# Reading a nanobody interface on a DUF3088 protein

The binder covers a mostly loop-built surface, with some helix and strand, on a DUF3088 domain-containing protein from Corallococcus exercitus.

Target sequence: MDTDILFLLKPDFQDAGDEARYFCPSCAYVEGVLGFYPRLRDVVQVRYVDYARPRPAIVELLGEGNQGCPVLVLAPHSRTNKPEWVREHGAHRFITDKVAISQYLAEQHGVGIPH

Starting nanobody: QVQLVESGGGLVQAGDSLRLSCAASGRTSSDQSMAWFRQAPGKEREFVAAIRTLTGRTYYADSVRGRFTISKDNAKNTVNLRMNSLKSEDTAIYYCAASQDEDSGGGEEEEYYHYWGQGTQVTVSS

In silico complex, binder last:
């Protein structure tokens, strides 16, 4: 509630009609940022969800149309100098682009800026 | 803000091929879903095909699998639908759609797409 929530897909999921295992490339991008700057996990609540839809934890906050991952749900008092990153659903504000999410993390937490 | 413009529709005979193009402009993500939907007269709009822009992974409705091919051209920022072996039941307005969300799965539901084109008519005569 008082920290931003980052939703990521659990890796190693199956897709319909296929026995192969997959991971979400955009989530992997954000995982890499968390791997480079582990202290981010102390200031952002990282939550992992299953691939299959519906994704109840996300739907509850953002509705069925905004279940994509990665997604960063902003705490009520979070602010950014880049309002163009921010989407809204009800009272919730969120960011859905992996590059925008990493830029937001750099802005807010002083980690490296994506090159 | 993404803007989508379809082209390539027209009148063809059953058995013919046709290629639709969707040009995307504005702010885009390297990893999003882009799709084609279609709406026949008196019917609800239905999913046709989707592609993930980063990996190129494709998804098809059962009714078009094996006949239609969705592809992307990153240099031109376009998504194309090549339609082979066209049937009268393929007659519809074809819409290009794009998600704003990044996701590793193909979305067959309209609510997964946030940007929509104006549509292009495809008419298949017998």
């Amino acid at each position: 509630m008082d920290t931003d929530i980052l939703f990521l897909l659990k890796p190693d999921f199956q897709d319909a009609g296929d026995e192969a295992r997959y991971f979400c490339p955009s989530c992997a991008y954000v995982e890499g940022v968390l791997g480079f700057y582990p202290r981010l996990r102390d200031v952002v609540q990282v939550r992992y969800v299953d691939y299959a839809r519906p994704r109840p934890a996300i739907v509850e906050l953002l509705g069925e149309g905004n279940q994509g991952c990665p997604v960063l749900v902003l705490a009520p008092h979070s602010r950014t100098n880049k309002p163009e990153w921010v989407r809204e659903h009800g009272a919730h504000r969120f960011i859905t682009d992996k590059v925008a999410i990493s830029q937001y993390l750099a802005e807010q937490h002083g980690v490296g800026i994506p090159h | 803000q993404v803007q989508l413009v379809e082209s390539g529709g027209g009148l063809v005979q059953a058995g013919d091929s046709l290629r639709l193009s969707c040009a995307a402009s504005g702010r885009t993500s390297s990893d999003q879903s882009m799709a084609w939907f279609r709406q026949a007269p008196g019917k609800e709009r239905e999913f046709v095909a989707a592609i993930r822009t980063l990996t190129g992974r494709t998804y098809y409705a059962d009714s078009v699998r094996g006949r239609f091919t969705i592809s992307k051209d990153n240099a031109k920022n376009t998504v194309n639908l090549r339609m082979n072996s066209l049937k009268s039941e393929d007659t519809a307005i074809y819409y290009c759609a794009a998600s704003q969300d990044e996701d590793s799965g193909g979305g067959e539901e309209e609510e997964y797409y946030h940007y929509w084109g104006q549509g292009t008519q495809v008419t298949v005569s017998s």

Numbering runs sequentially along each chain and follows no antibody scheme. Every structure and outcome here is a computer prediction, with no binding measurements behind it. Each mutant is built from, and compared with, the best design so far, called the working design. Edited residues are the binder's, and the partners they contact are the target's.

## The CDR loops and the target's charges

Problem: What does Gly106Arg do in CDR3?

Solution: Computed binding holds about level, so the edit is dropped. Glycine only grazes Tyr51, while arginine forms a salt bridge with Asp15. A new ion pair need not bring a net gain.

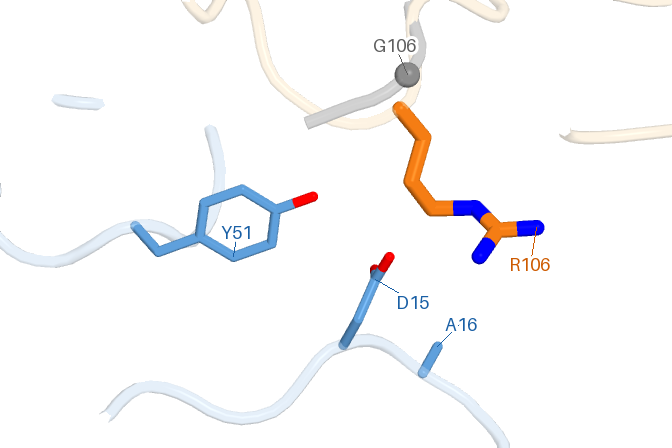
Gly106Arg near target Asp15, Ala16 and Tyr51, with the old side chain gray, the new one orange and target residues blue. Throughout, dashed lines are the polar contacts of just the one model drawn; only those that persist from model to model count as bonds in the text.

Problem: How does Ser30Asp fare in CDR1?

Solution: Computed binding goes up sharply, and this mutant becomes the working design. Serine's hydrogen bond to Lys98, on a target helix, becomes a salt bridge. A full negative charge probably suits the lysine better than a neutral hydroxyl.

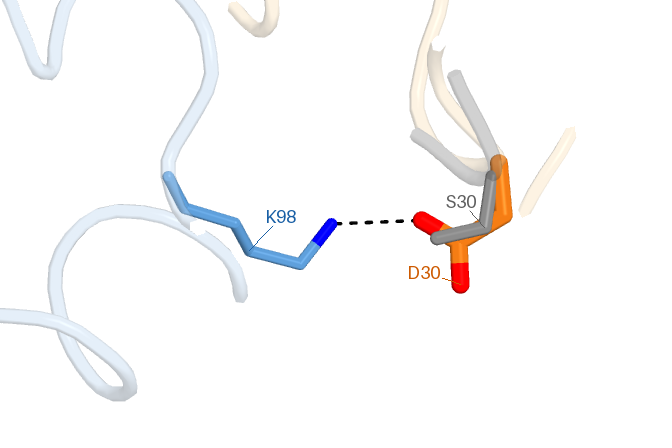
Ser30Asp beside target Lys98.

Problem: What follows from Thr28Ile and Asp31Leu in CDR1, plus Arg57Asn in CDR2?

Solution: Computed binding goes down steeply, and the edits are discarded. None of the new residues keeps a steady contact. Thr28 only skims Asp97, but Asp31 gives up its hydrogen bond to Ser26, and Arg57 its hold on Asp15, Asp18 and Tyr22. The pose shifts and Asp30 loses Lys98, so the blame cannot be apportioned.

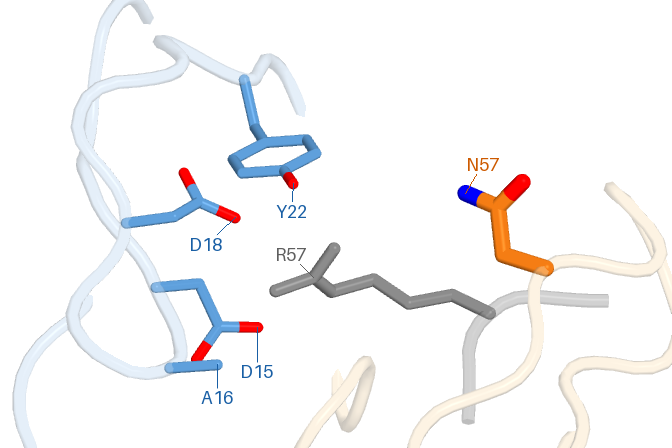
Arg57Asn with target Asp15, Ala16, Asp18 and Tyr22.

Problem: What about Asp30Tyr?

Solution: Computed binding goes down a long way, so Asp30 stays. Tyrosine hardly reaches Lys98, and the salt bridge is gone. Together with the serine result, this points to a preference for negative charge.

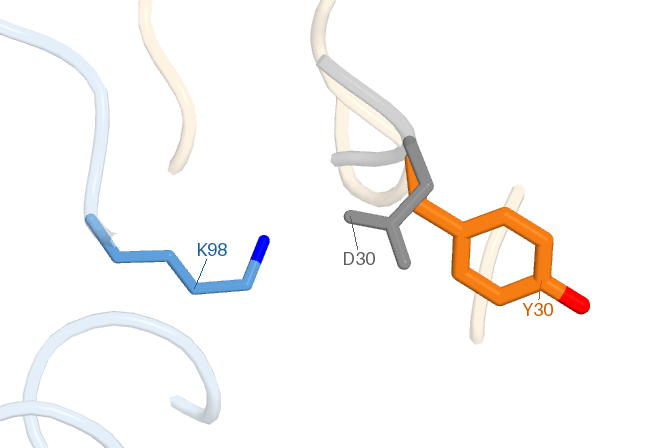
Asp30Tyr beside target Lys98.

Problem: Next door, what does Asp31Gln do?

Solution: It sends computed binding far down and is rejected. The hydrogen bond to Ser26 disappears, with no lasting replacement at this position. Glutamine is polar too, so aspartate's shorter reach or its charge likely matters.

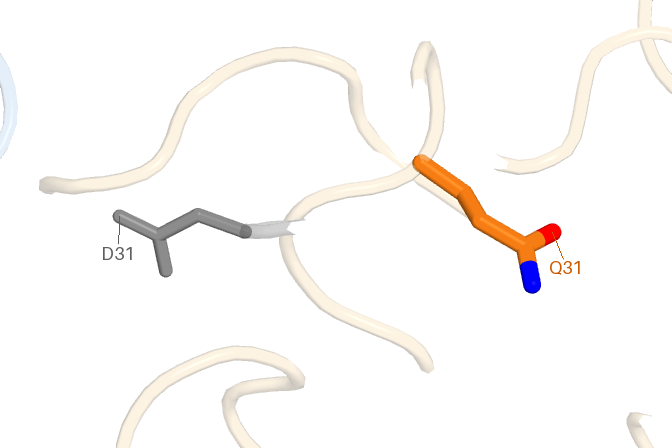
Asp31Gln, with the old binder laid onto the new pose and no target residue close enough to draw.

## CDR3 along the target's loops

Problem: How does Asp101Ile compare?

Solution: Computed binding goes down, and Asp101 remains. Aspartate pairs with Arg87 and rests against Gly68, whereas isoleucine nestles against Asn66, Gly68 and Thr96. The added packing apparently cannot repay the lost salt bridge.

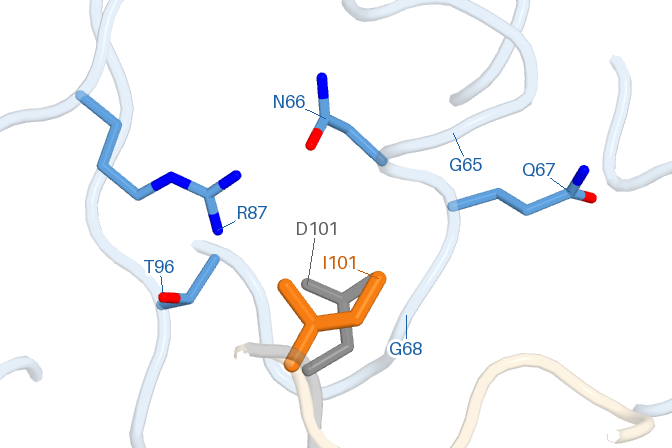
Asp101Ile among target Asn66, Gly68, Arg87 and Thr96.

Problem: What is the effect of Gly105Asn?

Solution: Computed binding is essentially unchanged, and glycine stays. Asparagine lies against Tyr51, which glycine only brushes, but the closer contact brings no evident benefit.

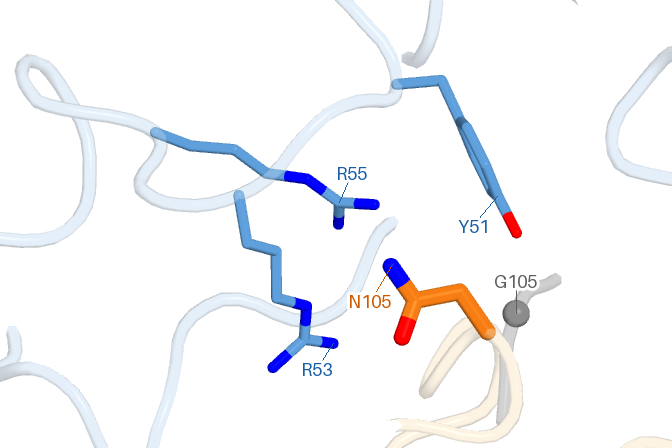
Gly105Asn near target Tyr51, Arg53 and Arg55.

Problem: What happens with Glu102Ser, Asp103Thr and Ser104Met together?

Solution: Computed binding goes down, and the mutant is set aside. Glu102's salt bridge to Lys98 and Asp103's to Arg55 give way to glancing contacts. Met104 adds a backbone hydrogen bond to Arg53, where serine has no steady partner. The lost acids are the likely cost, though no edit is isolated.

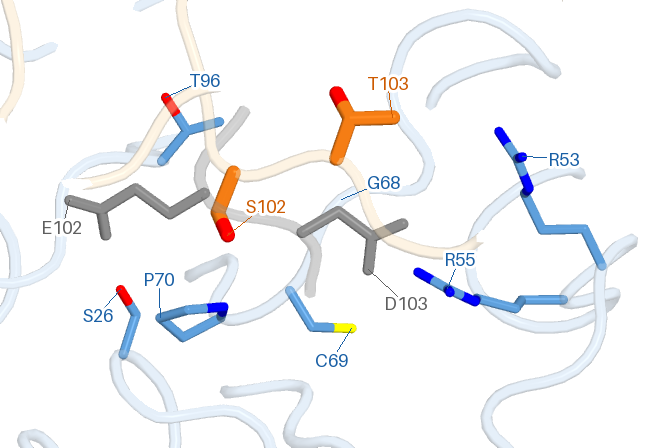
Asp103Thr and Glu102Ser near target Ser26, Arg53, Arg55, Gly68 and Cys69.

Problem: Farther along CDR3, what does Glu111Leu do?

Solution: Computed binding goes up, and the edit joins the working design. Glutamate sits against the like-charged Glu64. Leucine packs against Glu64 and Gly65, presumably without that repulsion. Asp101 also gains a hydrogen bond to the Gly68 backbone.

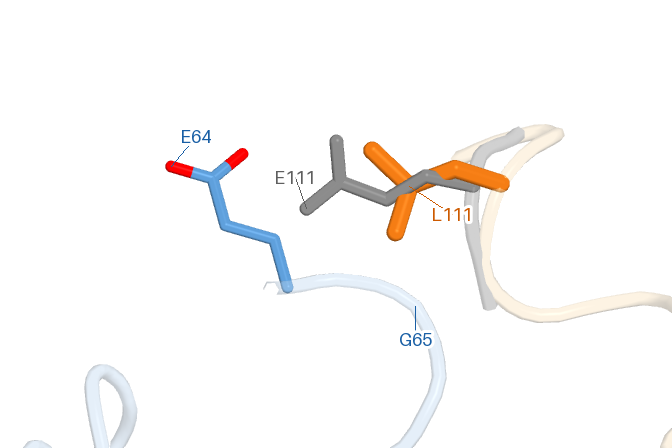
Glu111Leu beside target Glu64 and Gly65.

## The three CDRs across the site

Problem: With one edit per CDR, how do Ser29Asp, Leu54Phe and Tyr112Asn fare?

Solution: Computed binding goes down heavily, and none is kept. Asp29 pairs with Lys98 but crowds the like-charged Asp97, both of which serine merely brushes. Phe54 meets Pro25 as leucine does. Asn112 keeps tyrosine's hydrogen bond to Arg53 but loses its packing, and Asp101's bond to Gly68 breaks. Repulsion may contribute, but the edits cannot be separated.

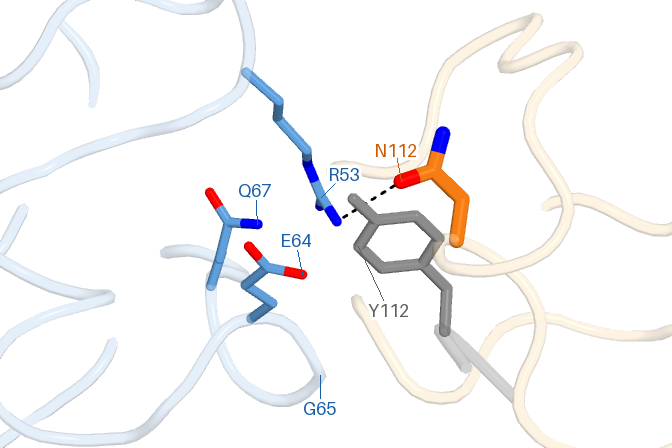
Tyr112Asn near target Arg53, Glu64, Gly65 and Gln67.

Problem: What comes of Ser104Gly, Gly107Val and Glu109Val in CDR3?

Solution: Computed binding goes up, and all three enter the working design. Where serine makes only light contacts, Gly104 forms a backbone hydrogen bond to Tyr51. Neither valine holds the target, and Glu109's salt bridge to Arg53 is lost, but Asp101 and Asp103 now pair with that arginine. The loop may settle into a better fit, though no single edit can take the credit.

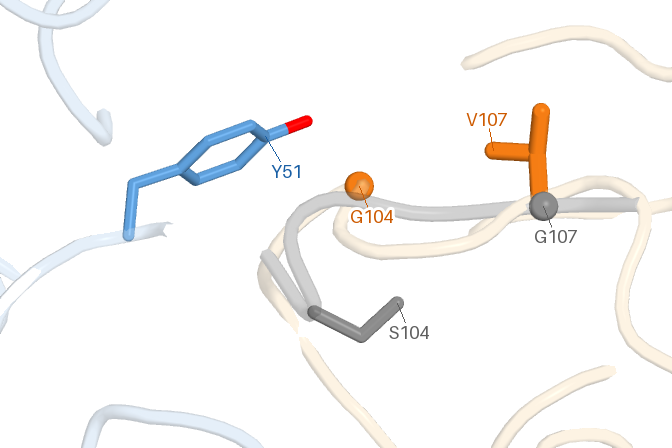
Ser104Gly and Gly107Val with target Tyr51, the old binder laid onto the new pose.

Problem: What do Asp101Asn, Asp103Thr and Gly105Val do together?

Solution: Computed binding goes down, so the working design stands. The aspartates' salt bridges give way to hydrogen bonds, from Asn101 to the Gly68 and Pro70 backbone and from Thr103's backbone to Arg53. Val105 leans on Tyr51 in place of glycine's backbone bond to Arg53. The pose shifts and Glu102 picks up Arg53, seemingly too little compensation.

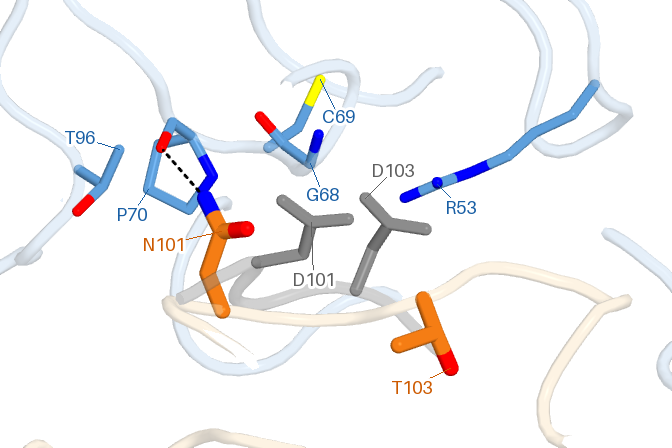
Asp103Thr and Asp101Asn near target Arg53, Gly68 and Pro70, the old binder laid onto the new pose.

Problem: What results from Arg57Glu and Tyr59Asn in CDR2, with Asp103Pro in CDR3?

Solution: Computed binding goes far down, and the mutant is dropped. Its placement is too uncertain to assign contacts. Plausibly, Glu57 repels Asp15 and Asp18, Asn59 cannot match tyrosine's packing and hydrogen bond at Asp15, and proline offers neither charge for the arginines nor a backbone NH for Cys69.

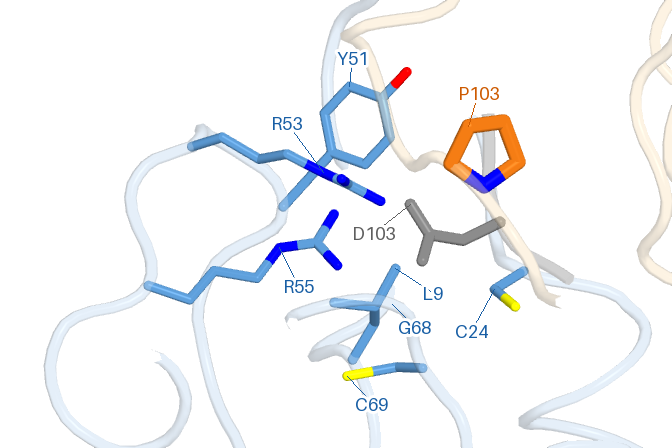
Asp103Pro near target Arg53, Arg55 and Cys69, the mutant laid onto the earlier design's pose.

Problem: How about Arg57Leu in CDR2, with Gln100Lys and Gly105Trp in CDR3?

Solution: Computed binding goes down, and these edits are left behind. Leu57 still lies against Tyr22 but loses the salt bridges. Lys100 trades glutamine's hydrogen bonds to Asn66 and Arg87 for one to the Gly65 backbone, bringing positive charge near Arg87. Trp105 spreads over Tyr51, Ala52 and Arg53, apparently without offsetting these changes.

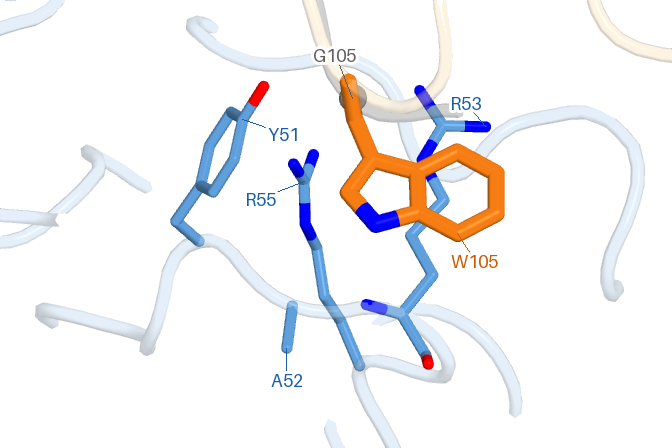
Gly105Trp against target Tyr51, Ala52, Arg53 and Arg55.

## CDR3 around target Arg53

Problem: What does Tyr112Thr do?

Solution: Computed binding stays much the same, and Tyr112 is retained. A hydrogen bond to Arg53 replaces the ring's packing, so an aromatic seems optional here. Leu111 also leaves Glu64 and Gly65, hinting that its earlier benefit comes mainly from removing a charge.

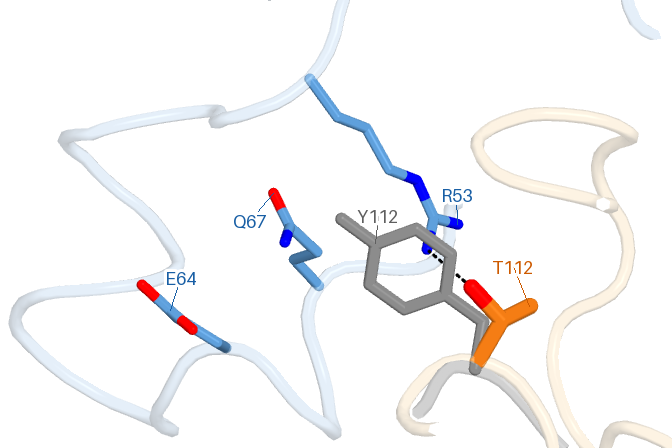
Tyr112Thr near target Arg53, Glu64 and Gln67.

Problem: What is the effect of Asp103Tyr?

Solution: Computed binding goes down sharply, so Asp103 stays. Aspartate pairs with Arg53 and Arg55, touches Leu9 and bonds to the Cys69 backbone. Tyrosine holds none of these, and Asp101 loses Arg53 too. This spot appears to need a compact acid.

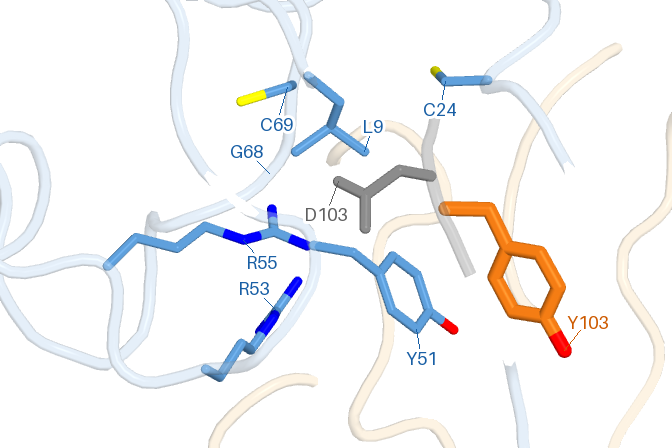
Asp103Tyr near target Leu9, Arg53, Arg55 and Cys69.

## The whole interface

The best design carries Ser30Asp, Ser104Gly, Gly107Val, Glu109Val and Glu111Leu. Its computed binding is far above that of the start, and its interface is predicted with confidence.

Final sequence: QVQLVESGGGLVQAGDSLRLSCAASGRTSDDQSMAWFRQAPGKEREFVAAIRTLTGRTYYADSVRGRFTISKDNAKNTVNLRMNSLKSEDTAIYYCAASQDEDGGGVEVELYYHYWGQGTQVTVSS

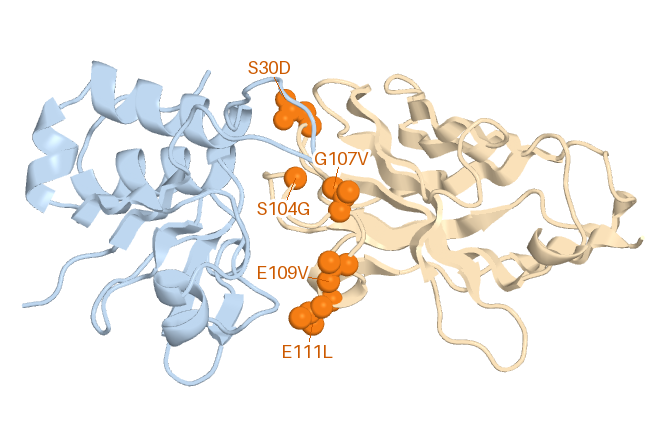
The final complex, target pale blue and binder pale orange, with side chains that differ from the start as orange spheres.

The predictions favor aspartates at four binder positions: 30 facing target Lys98, 31 facing Ser26, 101 facing Arg53, and 103 facing Arg53 and Arg55. They also favor an uncharged residue, such as leucine, at 111 beside Glu64.

Combined edits give weaker support for binder Arg57 and Tyr59 at the target's Asp15 patch, Gln100 by Arg87, Glu102 by Lys98, and Gly104 along with the two valines. Binder positions 105, 106 and 112 each tolerate a substitution without predicted gain.

The predictions argue against trading paired acids for bulky or neutral side chains, and against adding like charge beside the target's charged residues.